Nanobody swaps against an Imm6 family immunity protein, trial by trial

The target is an Imm6 family immunity protein from an unclassified Paenibacillus (the sequence may be one domain of it): MKEWEYTELTGCKVNDWSILPINKKIIFYLGLSEFIVQSFSDNNFFEDARNALDICWRWLETKIPAGDEIYALLDDGTEFGGLFIKMQMDEHEENEARWDCIVDAVSFVNKQAYILEGARYLPAPIENVDEDLIIHFLDRFHSINPENKNIVADFFGYILNTDIYTKEDMVTYFNK

The starting nanobody, with residues numbered straight along the chain: EVQLVESGGGLVQAGGSLRLSCVASGIILEESYIAWYRQPPGNERDWVATIWGDTIKYADSVKGRFTVSRDNAKNTLYLQMNSLEPEDTATYYCWDWEYDIWGQGTLVTVSS

Here is the predicted structure of the unmutated complex.
């Protein structure tokens, strides 16, 4: 019952997501984040979001930088460092769900970096990344605009049927 | 269908050597991110090494004793284990990062 409900709400079948290779899951998160960032309201922290996404795309291609360096994008240990704090400092309420999606995407990539390195200990926010992250991401993505459901369904179909994905491919896909 | 099958485990005396194999089907190992893990009896799985392309990373506990290599023609990954110690006793698994697929494992027992 809940699996059918989530599938209808998200435009994704739960079984299809579960069997998707990790590379395609990353591309799904980052690709939809590229769509989100196009409509980001002006704020003091846009460049931080842009940089974090660019580093995640670089990691997908090269597996550099290391997990701790990606985590520093989210929380660098200082009072005002990292996206976790900067998203709360953004005064534009319409950006809240956008920030949630971007932070989810970066957190997923960070989890994969730690896993690939054989890391024994992860920061708690990353250790807690699990199979429910996609549900949170899609809920926040849909809350931005009801029409986003169609965007998700179309993009998921694109991901299933093609094998070459770069940041430039995502710009091309979403601007057609 | 992606499958990984480990073999080459067995009983060996301390100081000895053993070579494990991981045969892959449904993926091309040269293009994959593959790791060796081991699970000592009654303990958690421990990371041993990861290989991708020409890059190999090793856990500190096995550096200098274990060597990973790949035969692309046979689509097979090897773990050469030298100077074995009783603490190396474990079931050894290969793992594919992209598909999250584990082999069934092969048991290595190192006796005193």
């Amino acid at each position: 019952m809940k699996e059918w409900e989530y599938t209808e709400l998200t435009g994704c079948k739960v079984n299809d997501w579960s069997i998707l290779p990790i590379n395609k899951k990353i591309i799904f998160y980052l690709g939809l984040s590229e769509f989100i960032v196009q409509s980001f309201s002006d704020n003091n922290f846009f460049e931080d979001a842009r940089n974090a996404l660019d580093i995640c795309w670089r990691w997908l291609e090269t597996k550099i930088p290391a997990g701790d360096e990606i985590y520093a994008l989210l929380d660098d240990g200082t009072e005002f460092g990292g996206l976790f704090i900067k998203m709360q400092m953004d005064e534009h309420e319409e950006n809240e769900a956008r920030w949630d999606c971007i932070v989810d995407a970066v957190s997923f990539v960070n989890k994969q970096a730690y896993i690939l390195e054989g890391a024994r200990y992860l920061p708690a926010p990353i250790e807690n990344v699990d199979e429910d992250l996609i549900i949170h991401f899609l809920d926040r993505f849909h809350s931005i605009n009801p029409e986003n459901k169609n965007i998700v369904a179309d993009f998921f179909g694109y991901i299933l049927n093609t094998d070459i994905y770069t940041k430039e491919d995502m710009v091309t896909y979403f601007n057609k | 269908e992606v499958q990984l099958v480990e073999s080459g485990g067995g009983l060996v005396q301390a100081g000895g050597s053993l070579r494990l194999s991981c045969v892959a089907s449904g993926i091309i190992l040269e293009e994959s991110y593959i790791a060796w893990y081991r699970q000592p009896p009654g303990n958690e799985r421990d990371w041993v090494a990861t290989i991708w392309g020409d890059t190999i990373k090793y856990a500190d506990s096995v550096k200098g004793r274990f060597t990973v290599s790949r035969d692309n023609a046979k689509n097979t990954l090897y773990l050469q284990m030298n100077s074995l110690e009783p603490e190396d006793t474990a079931t050894y698994y290969c793992w594919d990062w992209e598909y999250d697929i584990w082999g069934q494992g092969t048991l290595v027992t190192v006796s005193s």

Every structure here is a computed model, and every effect reported is read from a structure prediction model's view of the interface, not from a measurement.

1. Trial 1 is W97Y, a single swap in CDR3 of the starting nanobody, which is the first working design. Note: W97Y is expected to weaken the complex with the target considerably. In the working design, the binder's Trp97 packs against the target's Ile22, Asn23, Ile26, Trp59, Lys63, Gln112 and Leu116, and also hydrogen-bonds to Gln112. With Tyr97 the model can't settle on a placement it trusts, so there are no new contacts to read. A likely reason is size: tyrosine is smaller than tryptophan and may not cover so broad a patch. Trp97 stays.

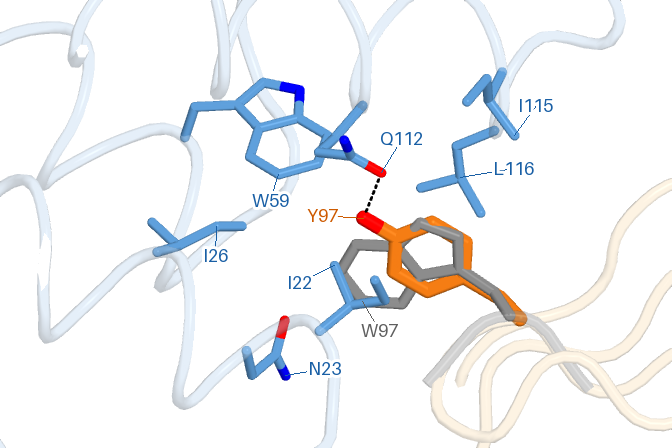
Close-up of W97Y, with the old side chain in gray, the new one in orange, and the target's Ile22, Asn23, Ile26, Trp59, Gln112, Ile115 and Leu116 in blue. In every panel, a dashed line is a polar contact in that particular model; the text goes by what most predictions agree on, which may be fewer bonds.

2. Trial 2 pairs K57S in CDR2 with Y99F in CDR3. According to the structural model, the pair decreases binding to the target by a wide margin. Before the swaps, the binder's Lys57 only grazes the target's Glu117, while Tyr99 packs on Pro21. Afterwards the predicted pose is too uncertain to say what Ser57 or Phe99 does. K57S removes a positive charge near an acidic residue, which may matter, but the trial can't divide the blame between the two swaps. The working design is unchanged.

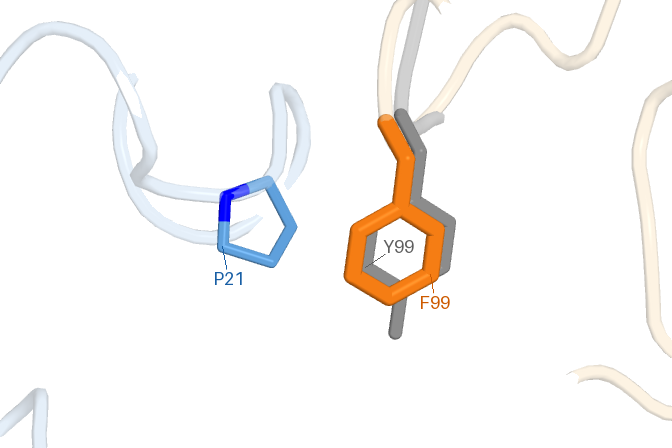
Close-up of Y99F beside the target's Pro21.

3. Trial 3 makes three swaps: Y33H in CDR1, plus E98L and Y99S in CDR3. Carrying Y33H, E98L and Y99S, the complex with the target appears less stable than the working design, by prediction. His33 still packs on the target's Lys63 and Leu116, but Tyr33's hydrogen bond to Lys63 is gone. Leu98 keeps the backbone-to-backbone hydrogen bond with Ile22 and some packing on Asn23, but loses Glu98's hydrogen bond to Asn23 and its packing on Pro21. Ser99 no longer holds Pro21 as Tyr99 did. The likely common thread is lost polar and aromatic contact, with no single swap identified as the cause. None is kept.

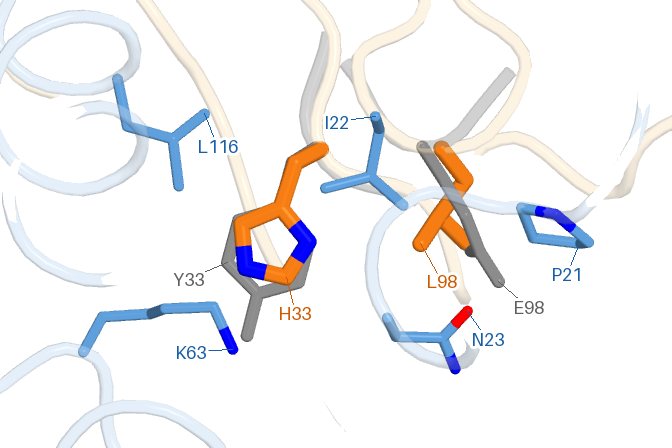
Close-up of E98L and Y33H, with the target's Pro21, Ile22, Asn23, Lys63 and Leu116.

4. Trial 4 combines Y33S in CDR1, T50L in CDR2 and Y99F in CDR3. Note: this trio is expected to weaken the complex with the target. Ser33 has little more than a glancing touch on the target's Lys63 and Leu116, where Tyr33 packed on both and hydrogen-bonded to Lys63. Leu50 does pack on Leu116, which Thr50 only brushed, and Phe99 still packs on Pro21. Nearby, the binder's Trp52 picks up packing on Thr62 and Lys63, while Glu98 lets go of Pro21. Serine's small size probably costs contact at position 33, though the three swaps can't be separated. The working design stands.

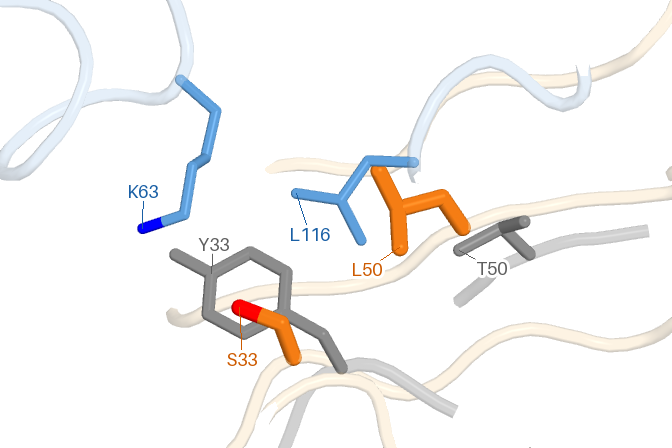
Close-up of Y33S and T50L, with the target's Lys63 and Leu116.

5. Trial 5 joins W97Y and Y99F, both in CDR3. According to the structural model, the two together decrease binding to the target heavily. The residues replaced are Trp97, with its broad packing and its hydrogen bond to the target's Gln112, and Tyr99, which packs on Pro21. As in trial 1, the model offers no placement worth trusting, so the new contacts stay unknown. W97Y alone already had a large predicted cost, so it could account for this result; what Y99F adds can't be told. Both positions keep their old residues.

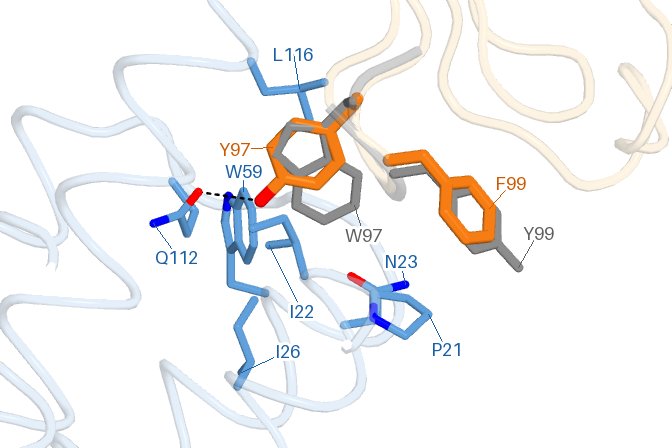
Close-up of W97Y and Y99F, with the target's Pro21, Ile22, Asn23, Ile26, Trp59, Gln112 and Leu116.

6. Trial 6 pairs Y33V in CDR1 with T50I in CDR2. Carrying Y33V and T50I, the complex with the target appears more stable than the working design, by prediction. Val33 gives up Tyr33's packing on and hydrogen bond to the target's Lys63, but still packs on Leu116. Ile50 now packs on Leu116 too, and the binder's Trp52 gains packing on Lys63. Two greasy side chains against a leucine are a sensible match, and that may be the reason, but the trial doesn't say which swap matters more. Both are carried forward, so the working design now has Val33 and Ile50.

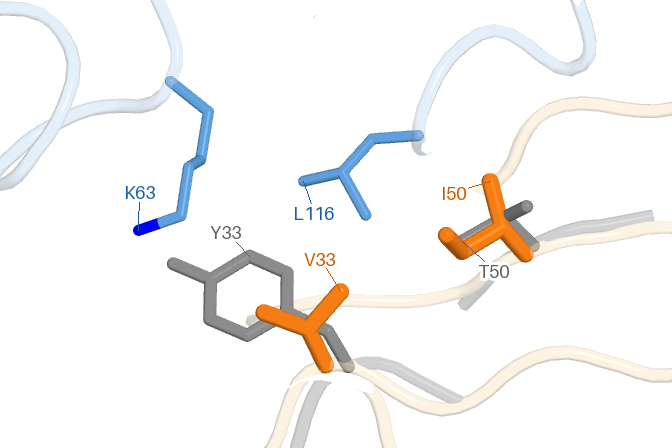
Close-up of Y33V and T50I, with the target's Lys63 and Leu116.

7. Trial 7 pairs V33Y, which puts the original tyrosine back in CDR1, with E98D in CDR3. Note: V33Y plus E98D is expected to weaken the complex with the target. On paper the contacts look richer. Tyr33 regains its packing on and hydrogen bond to the target's Lys63, Asp98 keeps the backbone-to-backbone hydrogen bond with Ile22 while its side chain bonds to the backbone of Ile22 and Asn23, and the binder's Asp46 forms a salt bridge with Arg120. The contacts therefore don't explain the loss, and the two swaps can't be told apart. Val33 and Glu98 remain.

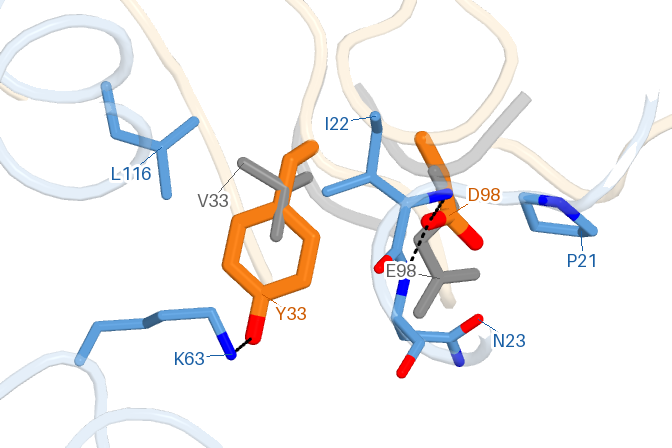
Close-up of E98D and V33Y, with the target's Pro21, Ile22, Asn23, Lys63 and Leu116.

8. Trial 8 is I50T, returning CDR2 position 50 to its original residue. According to the structural model, I50T increases binding to the target. Thr50 still packs on the target's Leu116, as Ile50 did, and its side chain adds a hydrogen bond to the Leu116 backbone. Elsewhere in CDR2, the side chain of Trp52 hydrogen-bonds to the Thr62 backbone, and Lys57 forms a salt bridge with Glu117. Threonine's mix of a methyl and a hydroxyl probably suits this spot. The swap is kept, and the working design now differs from the start only by Y33V, which singles out that swap as a predicted gain.

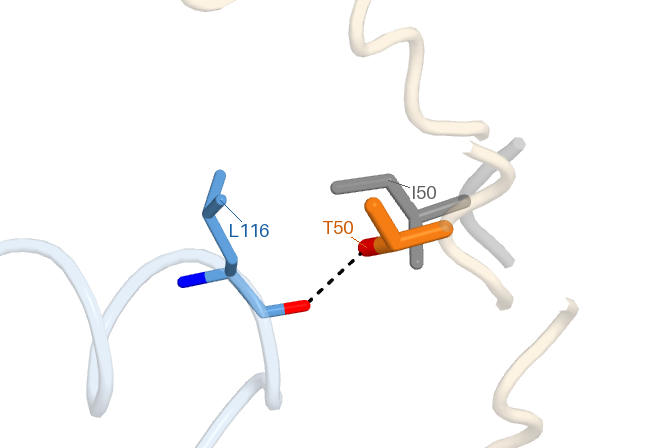
Close-up of I50T against the target's Leu116.

9. Trial 9 is V33F in CDR1. Carrying V33F, the complex with the target appears much less stable than the working design, by prediction. Val33 packs on the target's Leu116; for Phe33 the model returns no placement it is sure of. Phenylalanine is bulkier than valine and, unlike tyrosine, has no hydroxyl to hydrogen-bond with Lys63, so it may bring the size without the polar contact. That remains a guess, since the new contacts can't be read. Val33 stays.

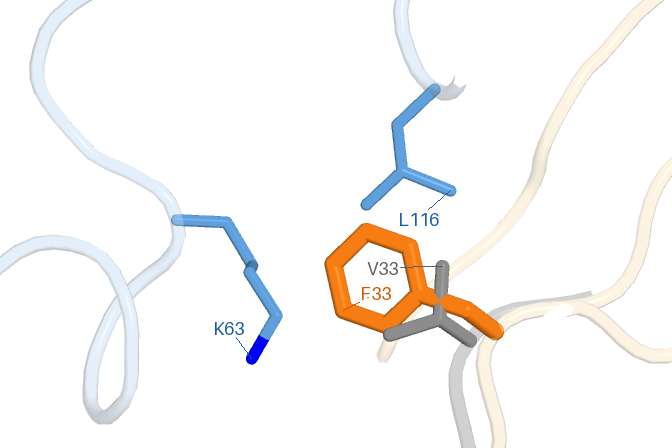
Close-up of V33F, with the target's Lys63 and Leu116.

10. Trial 10 pairs K57A in CDR2 with W97F in CDR3. Note: K57A and W97F together are expected to weaken the complex with the target severely. Ala57 has no steady contact, so Lys57's packing on and salt bridge with the target's Glu117 vanish. Phe97 holds on to Ile22, Trp59 and Gln112, but drops Asn23, Ile26, Lys63, Leu116 and the hydrogen bond to Gln112. The binder's Trp52 shifts too, packing on Leu116 but losing its bond to the Thr62 backbone. Lost charge and lost aromatic surface both plausibly contribute, in unknown shares. Neither swap is kept.

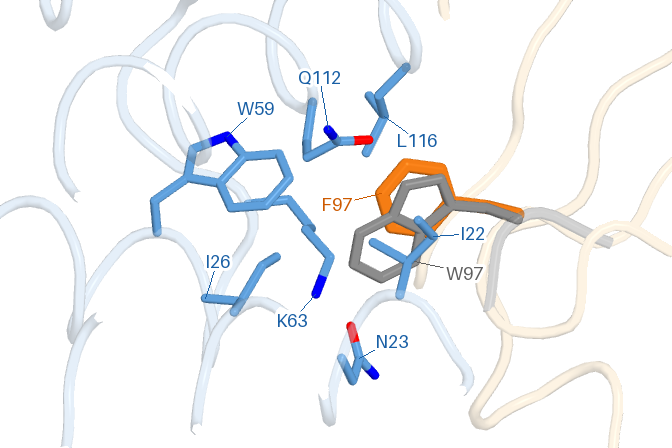
Close-up of W97F, with the target's Ile22, Asn23, Ile26, Trp59, Lys63, Gln112 and Leu116.

11. Trial 11 is W95F in CDR3. According to the structural model, W95F decreases binding to the target by a large amount. Trp95 packs on the target's Ile115, and Phe95 makes no lasting contact at all. The binder's Trp52 also loses its hydrogen bond to the Thr62 backbone. Phenylalanine is still aromatic and greasy, so the likely shortfall is size. Trp95 stays in the working design.

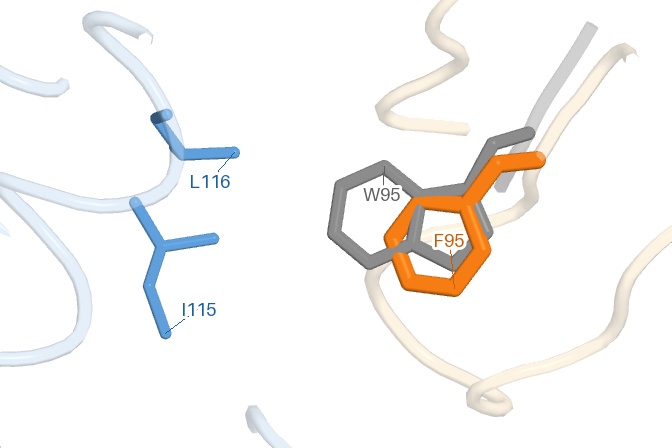
Close-up of W95F, with the target's Ile115 and Leu116.

12. Trial 12 is Y99R in CDR3. Carrying Y99R, the complex with the target appears less stable than the working design, by prediction. Tyr99 packs on the target's Pro21, whereas Arg99 finds no steady partner. Trading an aromatic ring for a charged, flexible chain beside a nonpolar proline probably gives up packing without a polar contact in return. Tyr99 stays.

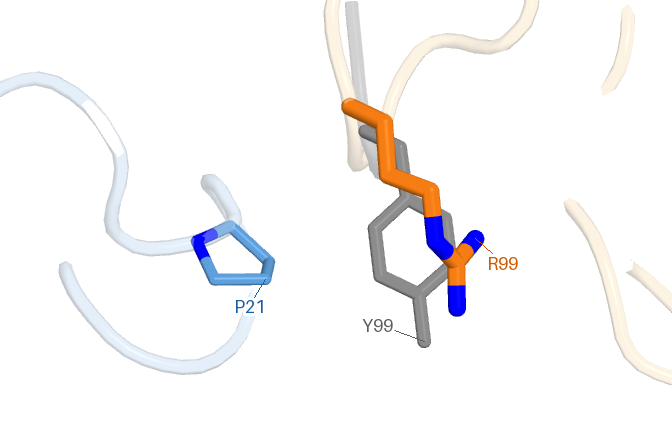
Close-up of Y99R beside the target's Pro21.

13. Trial 13 makes three swaps: W52Y in CDR2, with W95L and E98R in CDR3. Note: the trio is expected to weaken the complex with the target by a wide margin. The residues given up are Trp52, which packs on the target's Lys63 and bonds to the Thr62 backbone; Trp95, which packs on Ile115; and Glu98, which packs on and hydrogen-bonds to Asn23 and pairs backbone to backbone with Ile22. The new pose is too doubtful to interpret. Losing Trp95 may weigh heavily, given trial 11, but the three can't be separated. All three old residues stay.

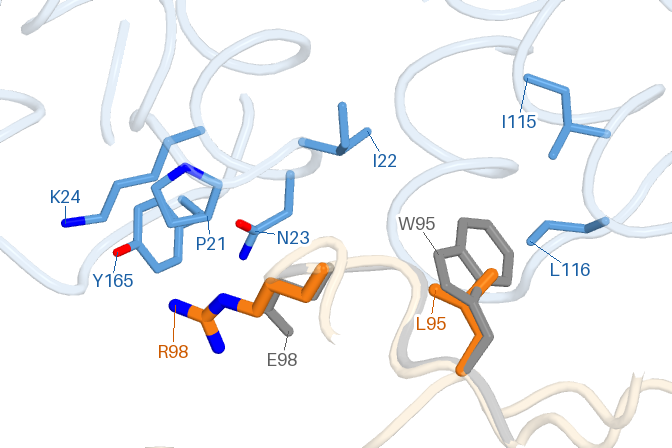
Close-up of E98R and W95L, the variant laid onto the earlier design's pose, with the target's Pro21, Ile22, Asn23, Lys24, Ile115, Leu116 and Tyr165.

14. Trial 14 is W52F in CDR2. According to the structural model, W52F increases binding to the target. Trp52 packs on the target's Lys63 and hydrogen-bonds to the Thr62 backbone. Phe52 can't make that side-chain bond, but it packs on Glu61, Thr62 and Lys63. The wider packing probably more than repays the lost hydrogen bond. Phe52 joins the working design.

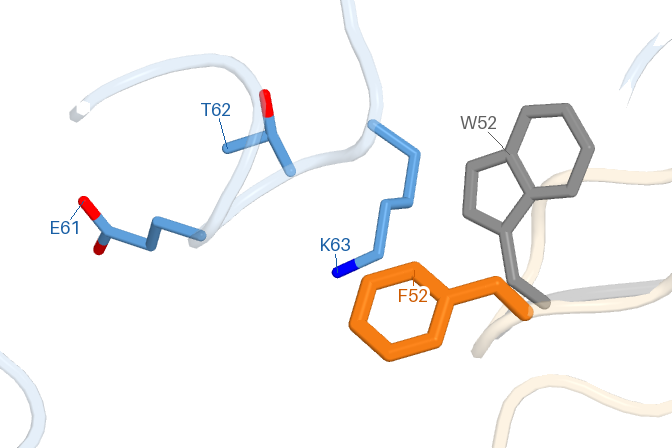
Close-up of W52F, with the target's Glu61, Thr62 and Lys63.

15. Trial 15 combines S32A in CDR1, G53Q in CDR2 and E98D in CDR3. Carrying S32A, G53Q and E98D, the complex with the target appears more stable than the working design, by prediction. Position 32 has no steady target contact before or after, and Gln53 just brushes the target's Glu61. Asp98 keeps its backbone pairing with Ile22 and its packing on Asn23, adds packing on Pro21, and bonds through its side chain to the Asn23 backbone. Around it, the binder's Trp47 packs on Leu116, while the side chains of Thr55 and Lys57 bond to the backbones of Thr62 and Lys63. The extra contacts may explain the gain, but no one swap can claim it. All three are carried forward.

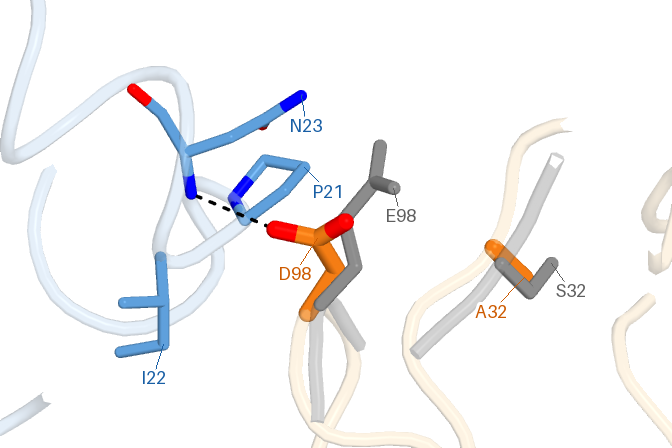
Close-up of E98D and S32A, with the target's Pro21, Ile22 and Asn23.

16. Trial 16 is W97L in CDR3. Note: W97L is expected to weaken the complex with the target. Leu97 keeps packing on the target's Ile22 and Leu116, but loses Asn23, Ile26, Trp59, Lys63 and Gln112, including the hydrogen bond to Gln112. The binder's Trp47, Thr55 and Lys57 also lose the contacts they gained in trial 15, though Lys57 now packs on Leu116. Leucine is greasy enough, but probably too small and without an aromatic ring. Trp97 stays.

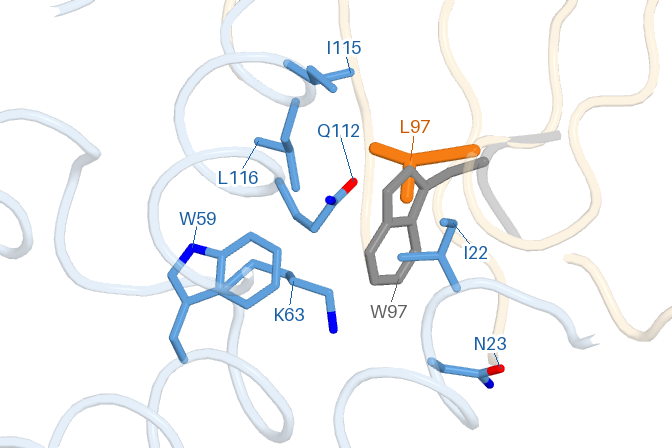
Close-up of W97L, with the target's Ile22, Asn23, Trp59, Lys63, Gln112, Ile115 and Leu116.

17. Trial 17 combines T50N in CDR2 with W95Y and Y99A in CDR3. According to the structural model, the three together decrease binding to the target drastically. They replace Thr50, which packs on the target's Leu116 and bonds to its backbone; Trp95, which packs on Ile115; and Tyr99, which packs on Pro21. No reliable pose comes back, so the new contacts are unknown. Loss of the large Trp95 is a plausible contributor, but the trial doesn't isolate it. None of the swaps is kept.

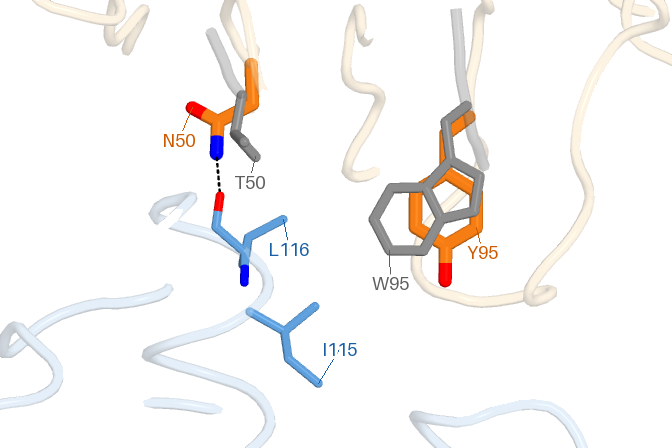
Close-up of T50N and W95Y, with the target's Ile115 and Leu116.

The overall best is therefore the design from trial 15, which differs from the start by S32A, Y33V, W52F, G53Q and E98D and is predicted to bind far better than it: EVQLVESGGGLVQAGGSLRLSCVASGIILEEAVIAWYRQPPGNERDWVATIFQDTIKYADSVKGRFTVSRDNAKNTLYLQMNSLEPEDTATYYCWDWDYDIWGQGTLVTVSS

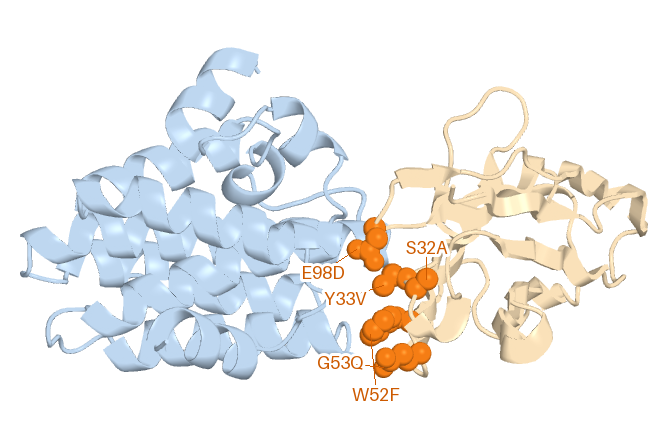
The whole final complex, with the target in pale blue, the binder in pale orange, and the side chains that differ from the start as orange spheres.

What does this target want from a binder? The predictions favor large aromatics in CDR3 above all. Position 97 wants tryptophan to cover the patch from Ile22 to Leu116: tyrosine and leucine each lose on their own, and phenylalanine loses alongside K57A. Position 95 also wants tryptophan, against Ile115; phenylalanine alone is costly, and leucine and tyrosine appear only in losing groups. Tyrosine at 99 suits Pro21. Arginine loses there alone, while phenylalanine, serine and alanine were tried only in company.

Facing Leu116, the predictions favor a small greasy valine at 33 over tyrosine or phenylalanine, and threonine at 50 over isoleucine once Val33 is present. Phenylalanine at 52 does better than tryptophan along Glu61 to Lys63. An acid at 98 fits the Ile22 and Asn23 stretch, but aspartate over glutamate is unsettled, having lost in one group and won in another. Lysine at 57 is worth keeping opposite Glu117, though its replacements were never tested alone. Asp46, which pairs with Arg120, and Trp47, which packs near Leu116, were never varied. The value of Ala32 and Gln53 is unknown.

What to avoid, on these predictions, is shrinking the CDR3 tryptophans, putting a positive charge beside Pro21, or placing phenylalanine at 33.